# Recognition of an EthD domain-containing protein by a nanobody

The starting design was a 116-residue nanobody whose loops lay against a helix and neighbouring loop of its target, an EthD domain-containing protein. The structures and binding changes described here were all predicted by computer, not measured.

Target sequence: MPAVAFAAYPKGAQMNLEYYQTKHVPWVFGLWQPYAKAYRLLQGGADSPYEVIIEIDLDHADDLAKANAQLTPEQAQAMQDDLANYSQKPPVFWVTDVVKTGSNSSTA

Starting nanobody: QLQLVESGGGLVQAGGSMRLSCAASGSVAFSRVGWHRQAPGKQRELVAAITWDSTEYDDSVKGRFTISRDNTKNTVYLQMNSLKVEDTAVYYCARRFVFQGLKTYWGQGTQVTVSS

Modelled complex:
């Protein structure tokens, strides 16, 4: 069952978004191959409890855990250490199953 | 290899105090780090934990034990005051990374013995 993983950084994280999107995300997505398929990087509006959210498309709900399990201890520590380069707060993680996908028909 | 090294255990009289240290080989700034204990014949149980923004304690140690973190030394402490004989156990440090799916890492444990 397809799944989406979320990493959401709370308000007050004071994200270095340029670093995050140009350095951290490309590096970590490379480490997560072949499990991470695509991502969407989202910036929260005024009413959002989260400053930044990344959505990660997976073939299966446990694929992100498998991707992280393949990391060496040194890679896991480096991933953790990099957090301080772009955020004042850690993200919250969760995974959901994609039960259904819908779209509006578009005109050709 | 990632390592956690506990220290500070030993023998102490009831009513006394002791401080345990858990030194990590890398940053613990955003990690959840917990102290667990295992008494003879019992299951390992959480005593206290610290995250980046909160602490939690087992009810049996509230008001007597304090968990703290020094991020410049990558070390987490457990200050144990008003010790009781029932606090006798092997105390283990455990850390969880922020990112999902990474393993929990455990130290080798340090013995705390509280004599009457």

Numbering runs sequentially along each chain, not by an antibody scheme. In the binder's CDR3, F97, V98 and F99 covered the helix around target Q80 and reached target P91 and F93, while binder R95 hydrogen-bonded to target Q77. F30 of CDR1 and W52 of CDR2 met the target loop at K89 and P90. Every mutation was made in the binder, on the best design so far, called the template.

## The target loop and the tip of CDR3

In the F30->N mutant, predicted recognition of the target was poorer than in the template. The CDR1 phenylalanine had rested against target L83, Q88, K89 and P90, whereas the mutant could not be placed reliably. A small polar amide was probably a poor substitute for a ring covering the hydrocarbon parts of these residues.

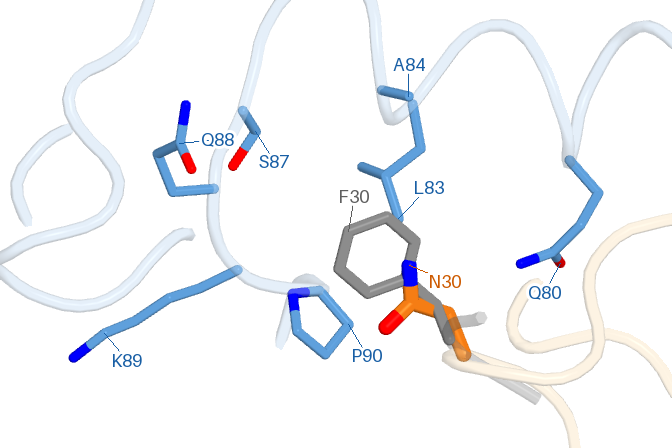
F30->N, with the old side chain in gray, the new one in orange and target residues, including L83, Q88, K89 and P90, in blue. Throughout, dashed lines are the polar contacts of just the one model drawn; the text goes by what most predictions agree on, which may be fewer bonds.

The CDR3 mutation Q100->S left predicted affinity essentially as it was. Serine preserved the backbone hydrogen bond to target N68 and added a contact with target F93, without evident benefit. The template kept glutamine.

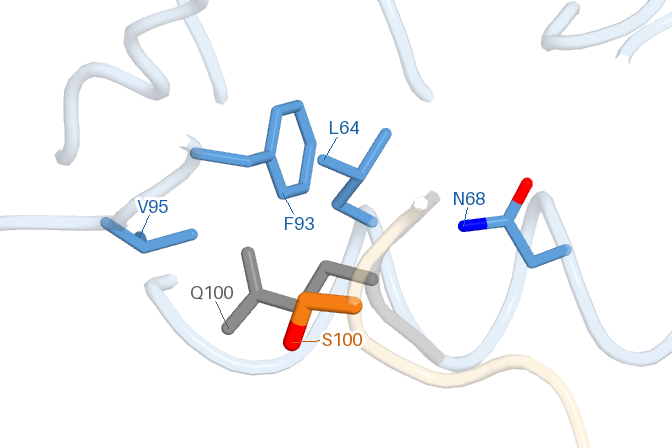
Q100->S with target L64, N68, F93 and V95.

With Q100->G, computed binding came out about equal to the template's, and glutamine again stayed. The bond to target N68 survived, although binder L102 lost contact with target A76. In this pose, position 100 seemed to work mainly through its backbone.

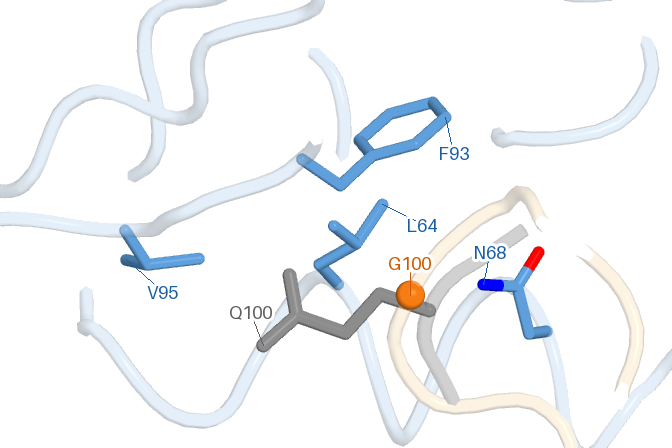
Q100->G with target L64, N68, F93 and V95.

For F30->I, the predicted binding outlook was negative. No dependable arrangement replaced the one in which phenylalanine lay on target L83 and the adjoining loop. Since isoleucine is also hydrophobic, the site appeared to need the breadth or flatness of the ring as well.

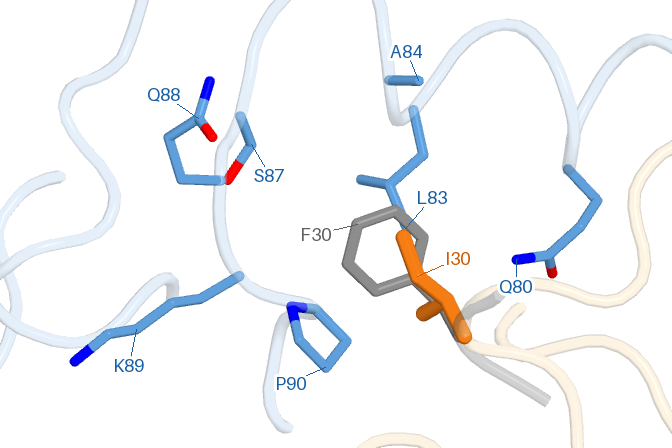
F30->I with target L83, Q88, K89 and P90.

## The helix face and its margins

In the F97->I mutant, modelled recognition fell below the template's. This CDR3 ring had lain across target A76, Q77 and Q80, about a turn of helix. Isoleucine branches close to the backbone and may have fitted that surface badly, but the mutant's placement was too uncertain to tell.

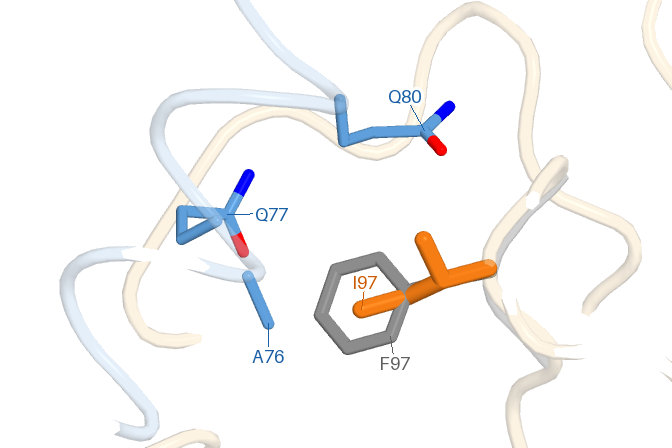
F97->I with target A76, Q77 and Q80.

A29->R improved predicted affinity for the target. Alanine at this CDR1 position had made no consistent contact, whereas arginine hydrogen-bonded to Q88 in the target loop. Its length and terminal donor groups presumably brought a polar partner within reach. R29 was carried forward.

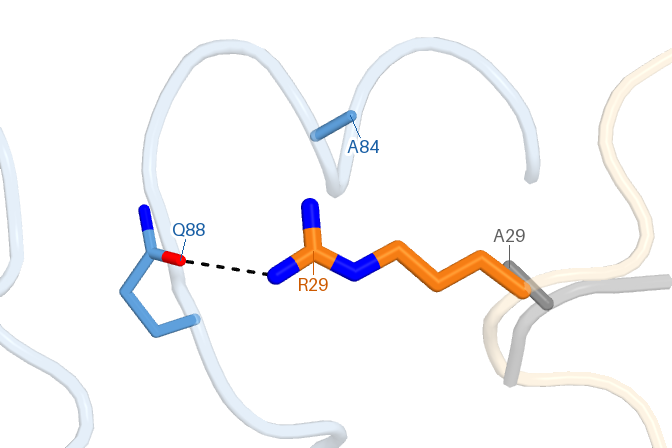
A29->R with target A84 and Q88.

With L102->E, computed binding came out stronger than for the template. The CDR3 leucine had touched target N68 and A76, yet glutamate had no lasting partner. Instead, the backbone hydrogen bond to target N68 passed from binder Q100 to F99, which also gained contacts with target W32 and P91. The benefit was therefore probably indirect, with a water-loving side chain letting the loop settle differently. E102 joined R29 in the template.

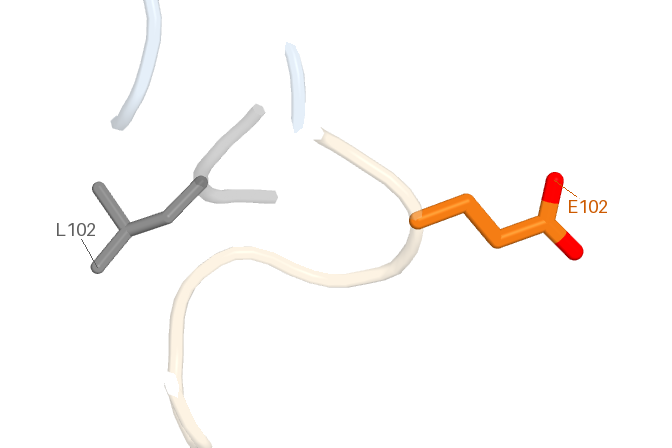
L102->E, with the old binder overlaid on the new pose and no target residue near enough to be drawn.

The predicted outlook for F97->L was unfavorable. Leucine still reached target A76 and Q80 but no longer Q77. Binder Q3 also parted from target P73, and binder F99 from target W32. The smaller side chain apparently covered too little of the helix.

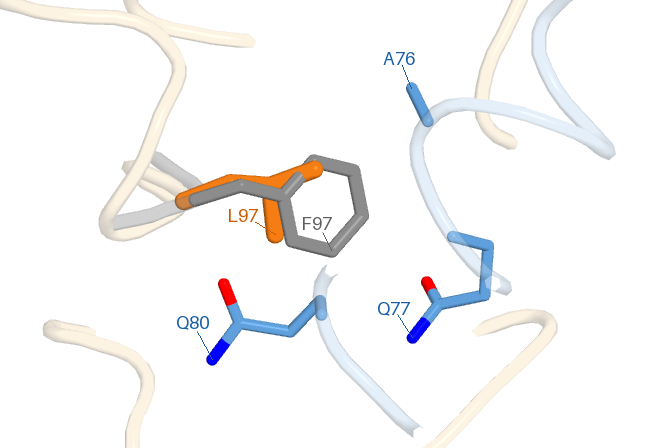
F97->L with target A76, Q77 and Q80.

In the S27->Y mutant, predicted recognition improved over the template. The backbone of this CDR1 serine, initially bonded to target Q77, had by now switched to target D81. Tyrosine kept that hydrogen bond and laid its ring against target D81 and A84, plausibly burying helix surface that serine was too small to cover.

Elsewhere, binder L2 gained contacts with target P73 and Q77 and a backbone hydrogen bond to target E74, while binder Q3, V98 and F99 left target P73, L83 and W32, respectively. Y27 entered the template.

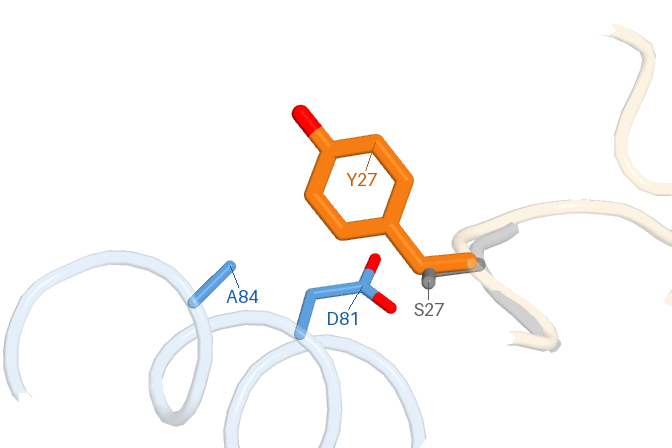
S27->Y with target D81 and A84.

## CDR3 against target N68 and A76

Q100->T left expected affinity about the same and was not retained. In this template, glutamine hydrogen-bonded to target N68 and lay against both N68 and A76. Threonine kept only the packing against N68, suggesting that the other interactions added little overall.

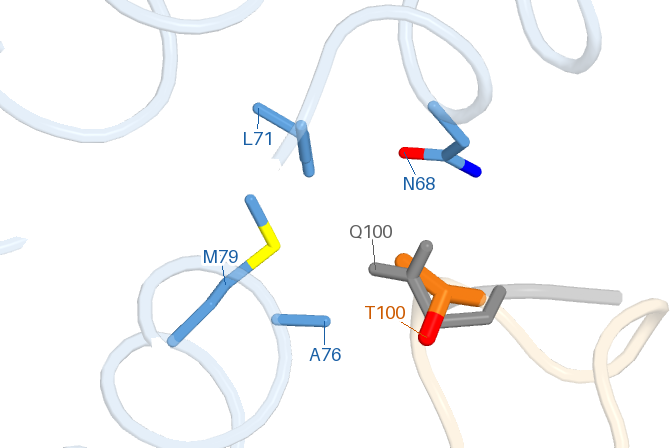
Q100->T with target N68, L71, A76 and M79.

With F97->M, computed binding came out far weaker than for the template. Methionine touched target A76, Q77 and Q80 just as phenylalanine had, so these contacts alone did not explain the drop. Binder V98 regained target L83, and binder L2 lost its bond to target E74. A flexible chain may have braced the helix less well than a rigid ring.

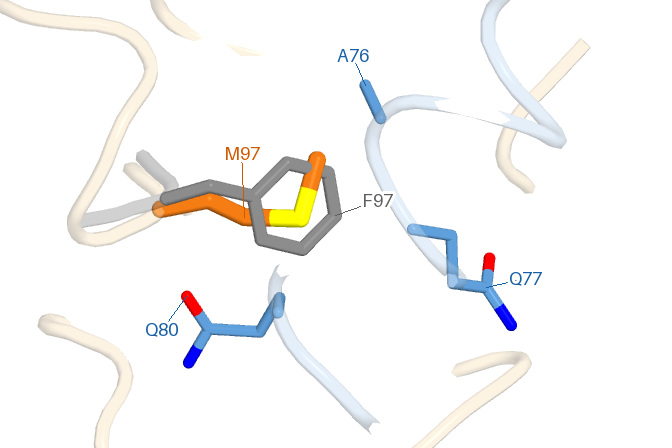
F97->M with target A76, Q77 and Q80.

For F97->L, now made on the template containing Y27, the predicted outlook was strongly negative. Leucine again missed target Q77. Binder L2 and R29 lost their hydrogen bonds to target E74 and Q88, and binder Y27 left target A84. New bonds from binder Y27 and S31 to target Q80, and contact between binder V98 and target L83, did not compensate. The ring seemed to help position distant parts of the interface.

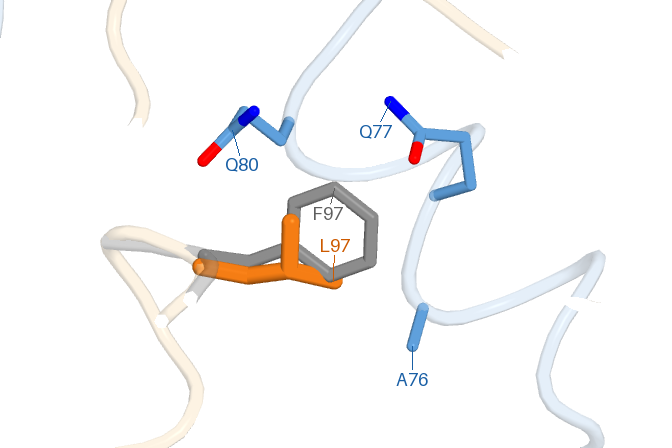
F97->L on the Y27 template, with target A76, Q77 and Q80.

## CDR1 and CDR3 along the target helices

In the Y27->F mutant, predicted recognition was poorer than in the template. Phenylalanine retained the backbone bond to target D81 and the contacts with D81 and A84, although binder L2 lost its bond to target E74. The tyrosine hydroxyl thus appeared useful, for a reason the local contacts did not reveal.

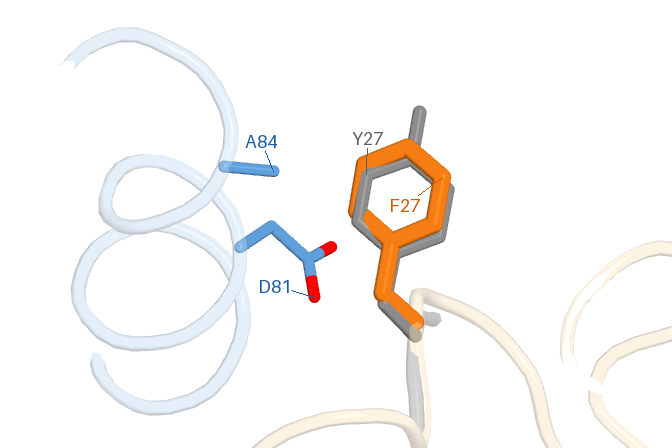
Y27->F with target D81 and A84.

S31->L greatly weakened predicted affinity. The CDR1 serine had only grazed target Q80, whereas leucine pressed against it. Because binder F97 and V98 already engaged that glutamine, extra bulk may have crowded a well-occupied site.

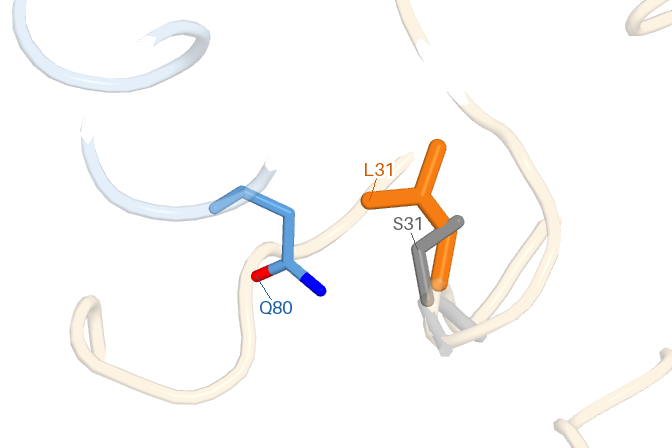
S31->L with target Q80.

With Q100->V, modelled binding came out far weaker than for the template. Like threonine, valine touched target N68 but gave up the hydrogen bond to it and the contact with target A76, so those losses could not explain the difference. Binder F99 gained contact with target Q80. Valine has a methyl where threonine has a hydroxyl, and glycine had been tolerated earlier, so added nonpolar bulk was the likely liability.

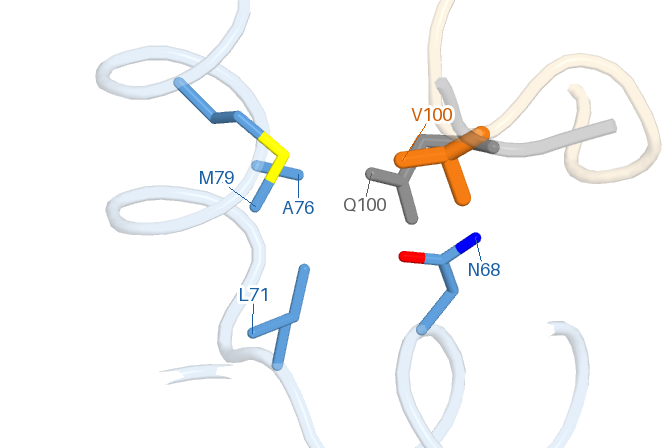
Q100->V with target N68, L71, A76 and M79.

The computed outlook for S31->Q was strongly unfavorable. Glutamine made fuller contact with target Q80 than serine had, and binder L2 lost its bond to target E74. Since polar and nonpolar replacements both fared badly, size seemed to matter more here than polarity.

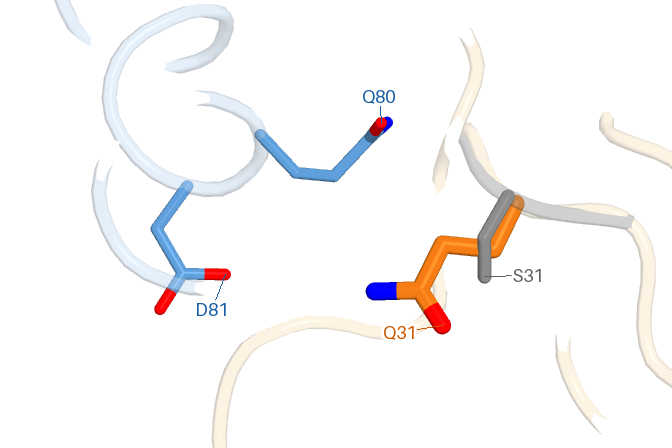
S31->Q with target Q80 and D81.

## The interface as a whole

The best design combined S27->Y, A29->R and L102->E. Its predicted binding was far better than that of the starting design, and its interface was modelled with confidence.

Final nanobody: QLQLVESGGGLVQAGGSMRLSCAASGYVRFSRVGWHRQAPGKQRELVAAITWDSTEYDDSVKGRFTISRDNTKNTVYLQMNSLKVEDTAVYYCARRFVFQGEKTYWGQGTQVTVSS

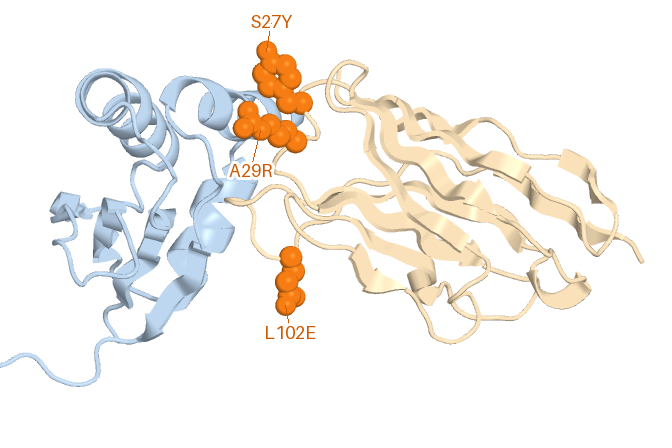
The final complex, with the target in pale blue, the binder in pale orange and the side chains that differ from the start as orange spheres.

Against this target, the predictions favored aromatic rings at binder positions 97, 30 and 27: phenylalanine on the helix at target A76, Q77 and Q80, phenylalanine on the adjoining loop, and tyrosine over target D81 and A84. They also favored a long hydrogen-bond donor, arginine, at binder position 29, and glutamate over leucine at 102. Binder L2, W52, R95, V98 and F99 supplied further contacts, but their preferences were untested.

The predictions argued against replacing binder F30 or F97 with nonaromatic residues, enlarging S31, or placing valine at position 100, where glycine and polar residues were tolerated. Added contact was not enough in itself, and beside target Q80 a small side chain was preferred.